The binder covers a surface of a Verrucomicrobiota acylphosphatase where two helices lie beside a sheet, presenting a hydrophobic patch bordered by charged side chains. The binder is an 86-residue miniprotein with three helices. All structures and binding effects described here come from computation, and none has been measured.

Target sequence: MSTKCFRVNVKFKGRVQGVGFRWNVKDVSRAYSVTGYVKNLPEGSVELLAEGKEPEVLSFLFEVEERMLGYVTHRVQLPRIGVRQYSSFKITY

Starting binder: DDDDEDEAEAAARRRREAADAGLSKAERVARKMRRLRGYIIAFFRFNGPEGLGKLSPPELEEAMRRFRKDTKKMMKEILKEAAKPQ

A model of the two together, with the target as the first chain:
């Protein structure tokens, strides 16, 4: 069934490729009830989409940013409300 | 019902519950407090003036209502955990 959820689509810029960023995001995601993806983009940034209940998504994002403190210099965000689109959290390419 | 939620929610809950089996009460309370702190910081990071685009006054009011409700629930869970015999 289609269920509304809190959704954040974020692009992280900085020293974020080739430094284990995606694996750290996936690792962090195991402790949160979030779905979505993380992937490298051709221009050198990393795109992260996370869906779920707002406290879960935001707590997840906080931990990701804390773990990668010093690597991210900039983030760009997109609108956050919509229908759930993913059944798991994964690294994509 | 919890058992009808999506697989990601169920899997995350099971992993958290398994981690709790080896923790003291103080450690479980501390973990819940850290989650609450992280949520509060992220809420303002992503919904505040530096966050997701401009929110209309009604949208901001709704966001603050959700924030109040969610933090109150998380605080109650912390107090419930602290009240356990172990």
């Amino acid at each position: 069934m289609s269920t509304k959820c809190f959704r954040v689509n974020v692009k992280f810029k900085g020293r974020v490729q080739g430094v284990g960023f995606r694996w750290n995001v996936k690792d962090v995601s195991r402790a949160y009830s979030v779905t979505g993806y993380v992937k490298n983009l051709p221009e050198g940034s990393v795109e992260l989409l996370a869906e779920g209940k707002e406290p879960e998504v935001l707590s997840f994002l906080f931990e990701v940013e804390e773990r990668m403190l010093g690597y991210v210099t900039h983030r760009v965000q997109l609108p956050r409300i919509g229908v759930r689109q993913y059944s798991s959290f994964k690294i994509t390419y | 019902d919890d058992d009808d939620e999506d697989e990601a929610e169920a899997a995350a809950r099971r992993r958290r519950e398994a981690a709790d089996a080896g923790l003291s009460k103080a450690e479980r309370v501390a973990r819940k407090m850290r989650r609450l702190r992280g949520y509060i910081i992220a809420f303002f990071r992503f919904n505040g003036p530096e966050g997701l685009g401009k929110l209309s006054p009604p949208e901001l009011e709704e966001a603050m209502r959700r924030f109040r409700k969610d933090t109150k629930k998380m605080m109650k869970e912390i107090l419930k955990e602290a009240a356990k015999p172990q």

Q: In the binder's second helix, Ala42 touches target Leu58, while Phe46 lies against target Val8, Leu58, Leu61, Arg75 and Gln77. What does A42V+F46I do?

A: Predicted affinity is higher, and both replacements carry forward. Val42 adds target Phe62 to its contacts, while Ile46 trades the ring's partners for target Pro79. Valine may fill the hydrophobic patch better, though neither replacement is tested alone.

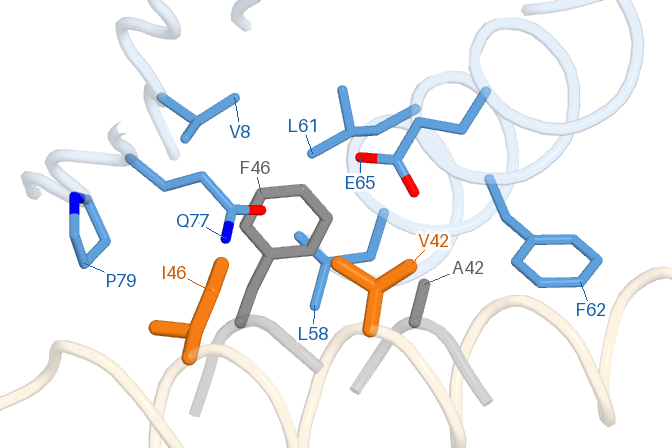
A42V+F46I, with old side chains gray, new ones orange and target residues, including Leu58, Phe62 and Pro79, blue. The close-ups each come from a single predicted structure, whose polar contacts are dashed; a bond that most other predictions lack is treated as absent in the text.

Q: Binder Arg16, Arg45 and Arg66, one per helix, form salt bridges with target Glu56, Glu65 and Glu54, respectively. Arg16 also hydrogen-bonds to the target's Ala31 backbone. How does R16A+R45L+R66N fare?

A: It scores far below the best design so far. All these polar links vanish, suggesting that pairing with the target's acidic residues matters.

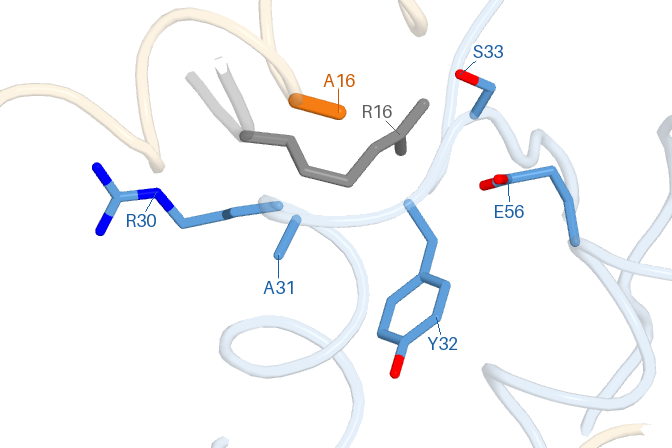
R16A beside target Ala31, Tyr32 and Glu56.

Q: Binder Arg13 grazes target Ser33, binder Gly38 skims target Leu58 and Phe62, and binder Ile41 rests on that phenylalanine. What follows from R13Y+G38M+I41W?

A: The predicted effect is strongly negative. No reliable bound arrangement emerges, so crowding by the added bulk is only a guess.

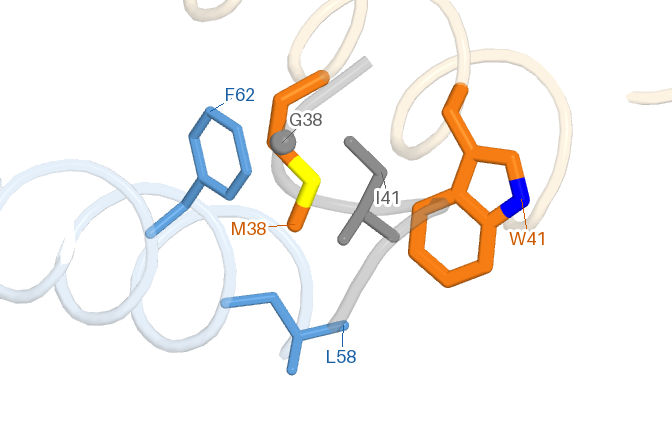
G38M+I41W with target Leu58 and Phe62.

Q: Binder Asp3, in the opening loop, has no lasting partner, while Val42 and Ile46 cover target Leu58, Phe62 and Pro79. What about D3E+V42Y+I46F?

A: Predicted affinity is much lower. Tyr42 hydrogen-bonds to target Glu65 and Arg75, and Phe46 reaches target Val8, Leu58 and Leu61. These contacts do not explain the loss, though two rings may fit poorly together.

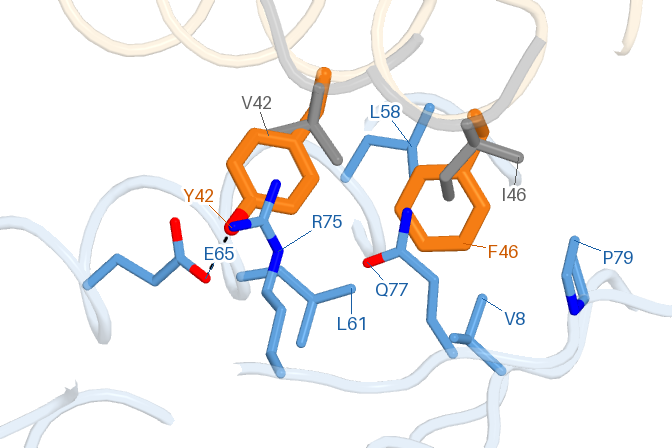
V42Y+I46F among target Leu58, Leu61, Glu65 and Arg75.

Q: Binder Arg15 lies against target Arg30, loop residue Leu52 brushes target Val76 and Gln77, and third-helix Asp70 touches target Pro55 near Glu54. How does R15W+L52A+D70N compare?

A: It scores above the best design so far and is kept. Trp15 and Asn70 retain target Arg30 and Pro55, respectively, while Ala52 makes no lasting contact. Relieving like-charge repulsion at both sites is a plausible reason.

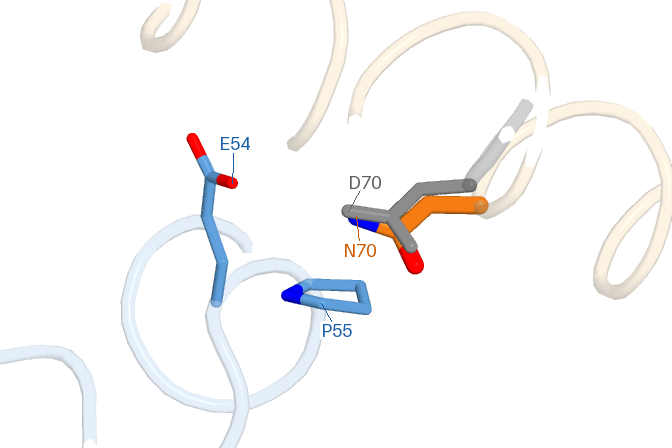
D70N beside target Glu54 and Pro55.

Q: Binder Trp15 now rests on target Arg30, with Val42 and Ile46 still covering target Leu58, Phe62 and Pro79. What does W15R+V42L+I46F do?

A: The predicted effect is negative. Leu42 and Phe46 both reach target Leu61, but Arg15 again puts a positive charge beside target Arg30. Repulsion or crowding may outweigh the extra packing.

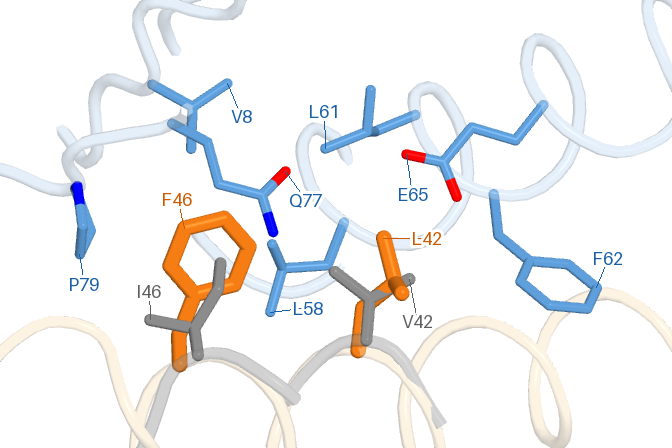
V42L+I46F with target Val8, Leu58, Leu61 and Phe62.

Q: Binder Glu5 has no lasting partner. Second-helix Arg35 touches target Tyr32 and hydrogen-bonds to target Ala31 and Ser59. How does E5W+R35V fare?

A: It is predicted to be very damaging. Val35 only grazes the target, the binder shifts, and its Ala12 leaves target Tyr32 and Ser33. The long arginine may help hold the helices in place.

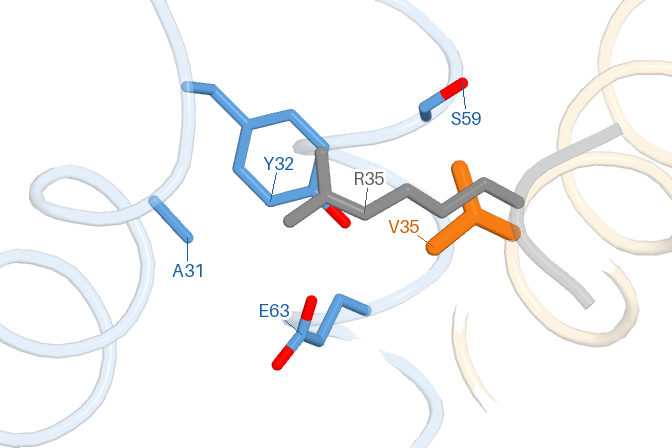
R35V near target Ala31, Tyr32 and Ser59.

Q: Binder Arg37, in the second helix, brushes target Phe62, and the binder's loop residue Leu55 has no regular contact. What comes of R37L+L55Y?

A: Predicted affinity is far lower. The binder cannot be placed with confidence, so contacts offer no explanation.

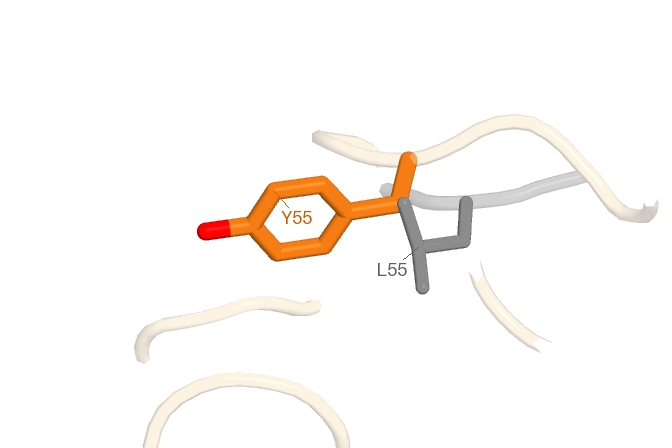
L55Y overlaid on the earlier design's pose, with no target residue near enough to draw.

Q: Binder Arg16 holds target Ala31 and Glu56, while binder Ile41 and Asn70 touch target Phe62 and Pro55, respectively. What about R16Y+I41W+N70D?

A: This trial scores far below the best design so far. Trp41 keeps target Phe62, but Tyr16 loses the salt bridge and hydrogen bond, and Asp70 sits near target Glu54. Poorer charge matching probably contributes.

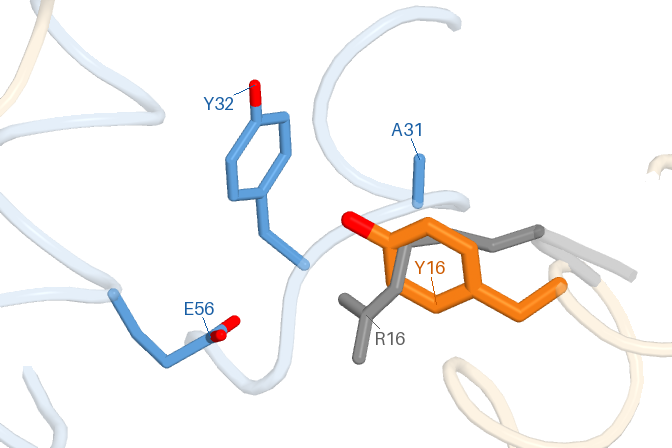
R16Y with target Ala31, Tyr32 and Glu56.

Q: Binder Tyr39 lies across target Glu54, Pro55 and Leu58, and binder Arg16 pairs with target Glu56. What does R16K+Y39P do?

A: The predicted effect is sharply negative. The binder sits differently, with Lys16 pairing with target Asp27 and Pro39 retaining only target Pro55. Proline may disrupt the second helix, so lysine cannot be judged separately.

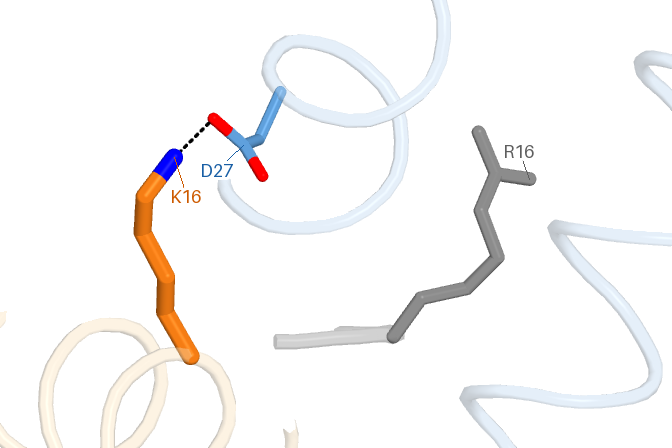
R16K and target Asp27, with the old binder overlaid on the new pose.

Q: Binder Ile41 and Val42 both meet target Phe62, and binder Trp15 meets target Arg30. How does W15R+I41P+V42L compare?

A: Predicted affinity is much lower. Leu42 adds target Leu61, but Pro41 loses contact and Arg15 faces a like charge. Proline, lacking a backbone NH, probably weakens the helix too.

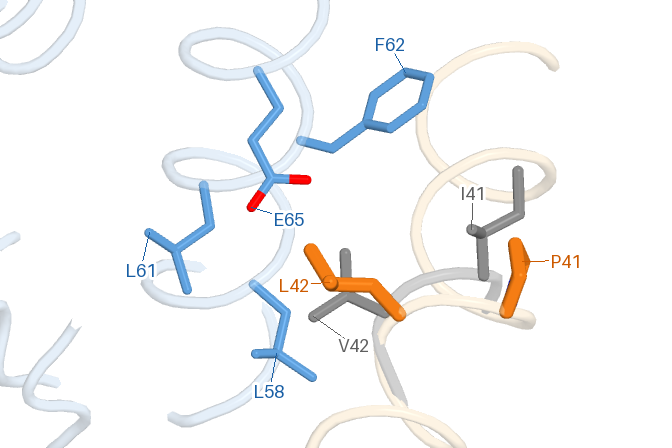
I41P+V42L beside target Leu58, Leu61 and Phe62.

Q: With binder Glu5 unengaged and Trp15 against target Arg30, what follows from E5S+W15Y?

A: It is predicted to be tolerated, scoring about the same, and is not kept. Ser5 hydrogen-bonds to target Arg84, and Tyr15 covers target Arg30 and Ala31. Either neutral ring seems to suit this site.

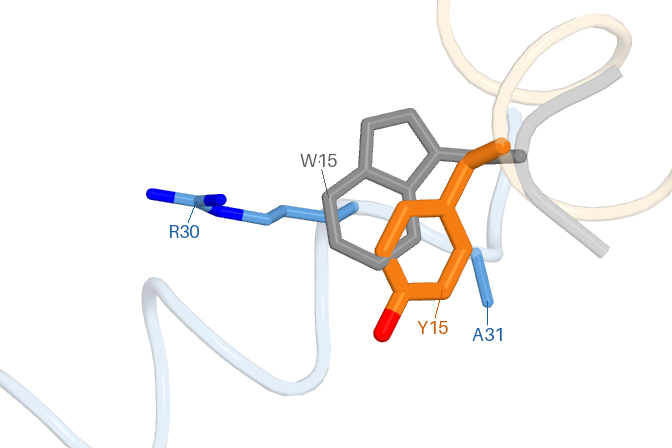
W15Y with target Arg30 and Ala31.

Q: Binder Arg16 and Arg35 both hydrogen-bond to the target's Ala31 backbone. What does R16W+R35F do?

A: It scores below the best design so far. Trp16 keeps its hydrogen bond but cannot form the salt bridge to target Glu56, while Phe35 spreads over target Tyr32, Pro55, Glu56 and Ser59. Packing may only partly repay the lost polar interactions.

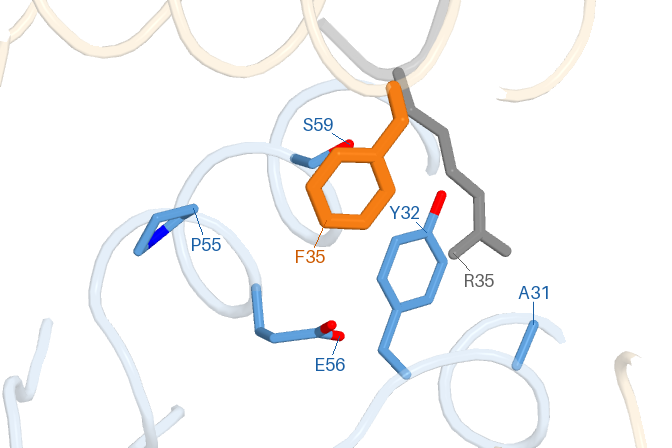
R35F among target Tyr32, Pro55, Glu56 and Ser59.

Q: In the binder's first helix, Ala8 grazes target Ser33 and Ala12 nestles against target Tyr32 and Ser33. Binder Ile46 touches target Pro79. What about A8Y+A12F+I46V?

A: It is predicted to be highly damaging. Val46 adds target Gln77, but the binder shifts, bringing Phe12 to target Asp27 and breaking salt bridges to target Lys53 and Glu56. This helix face probably needs small side chains.

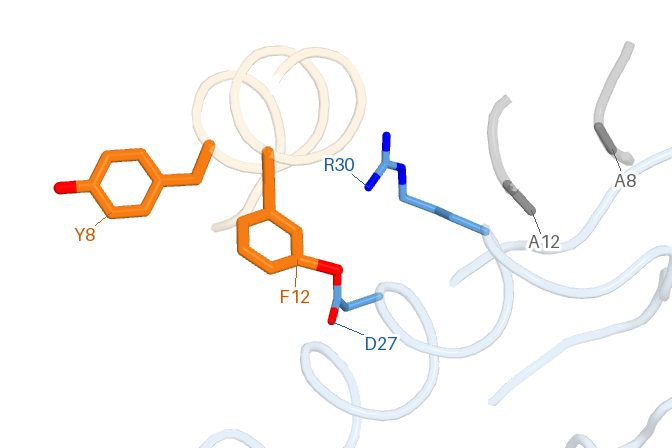
A8Y+A12F near target Asp27 and Arg30, with the old binder overlaid on the new pose.

Q: Binder Arg45 bonds with target Glu65 and Gln77 and lies against target Arg75. Binder Asn47 grazes target Glu54, and binder Leu55 is unengaged. How does R45S+N47Y+L55Y fare?

A: The predicted effect is positive, and all three carry forward. Ser45 hydrogen-bonds to target Arg75, and both tyrosines rest on target Pro79. Less repulsion and favorable packing of aromatic rings on proline may both contribute.

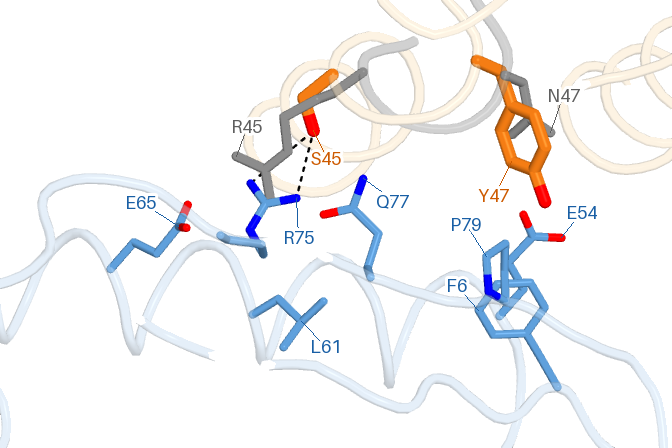
R45S+N47Y with target Glu65, Arg75, Gln77 and Pro79.

Q: Binder Asp2 has no lasting contact, Glu9 pairs with target Lys53, and binder Tyr39 covers target Glu54, Pro55 and Leu58. What does D2T+E9W+Y39R do?

A: Predicted affinity is far lower. Trp9 spreads over target Ser33, Val34, Gly52 and Arg84, and Arg39 hydrogen-bonds to target Pro55 and Ser59. Losing the salt bridge or the tyrosine ring may cost more than these contacts return.

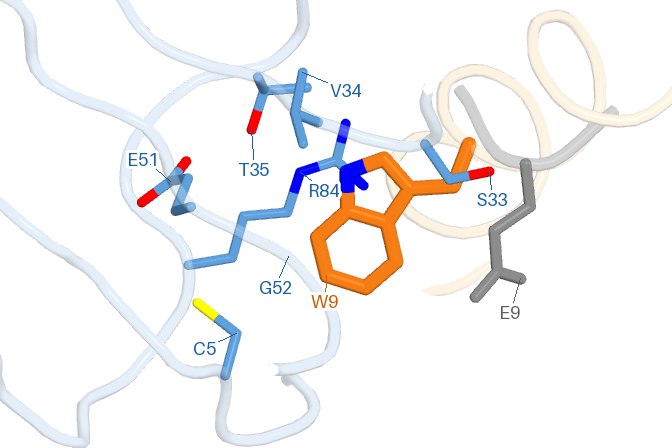
E9W among target Ser33, Val34, Gly52 and Arg84.

Q: Binder Ser45 bonds to target Arg75, while binder Tyr47 and Tyr55 touch target Pro79. How does S45L+Y47N+Y55L compare?

A: It scores far below the best design so far. Leu45 only brushes the target, and Asn47 and Leu55 lose contact. Binder Ile46 regains target Pro79, apparently too little to replace the rings and hydrogen bond.

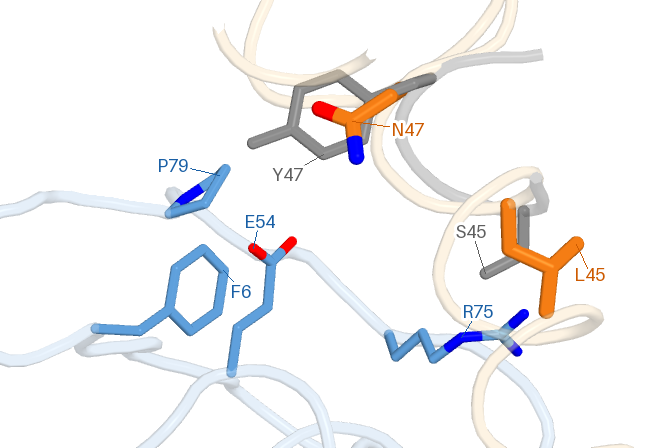
S45L+Y47N near target Arg75 and Pro79.

The overall best design carries R15W+A42V+R45S+F46I+N47Y+L52A+L55Y+D70N. Its predicted affinity is far higher than the starting binder's, and its interface is modelled with confidence.

Final binder: DDDDEDEAEAAARRWREAADAGLSKAERVARKMRRLRGYIIVFFSIYGPEGAGKYSPPELEEAMRRFRKNTKKMMKEILKEAAKPQ

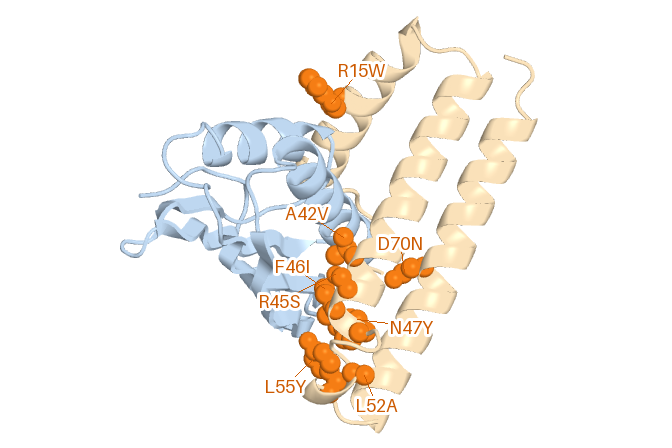
The final complex, with the target pale blue, the binder pale orange and side chains that differ from the start as orange spheres.

The predictions favor a hydrophobic center, with binder Tyr39, Ile41 and Val42 covering target Pro55, Leu58, Leu61 and Phe62. Toward the sheet, they favor binder Ile46, a small polar residue at 45 facing target Arg75, and tyrosines at 47 and 55 on target Pro79. Elsewhere on the binder, they favor arginines at 16 and 35 reaching the target's Ala31 backbone, small residues at 8 and 12, a neutral aromatic at 15 and an uncharged residue at 70. Binder Glu9, Arg16 and Arg66 complement target Lys53, Glu56 and Glu54, respectively.

Because replacements come in groups, these individual preferences are inferences. The predictions disfavor prolines in the second helix, large side chains at binder positions 42 and 46 together, and like charges facing target Arg30, Glu54 or Arg75.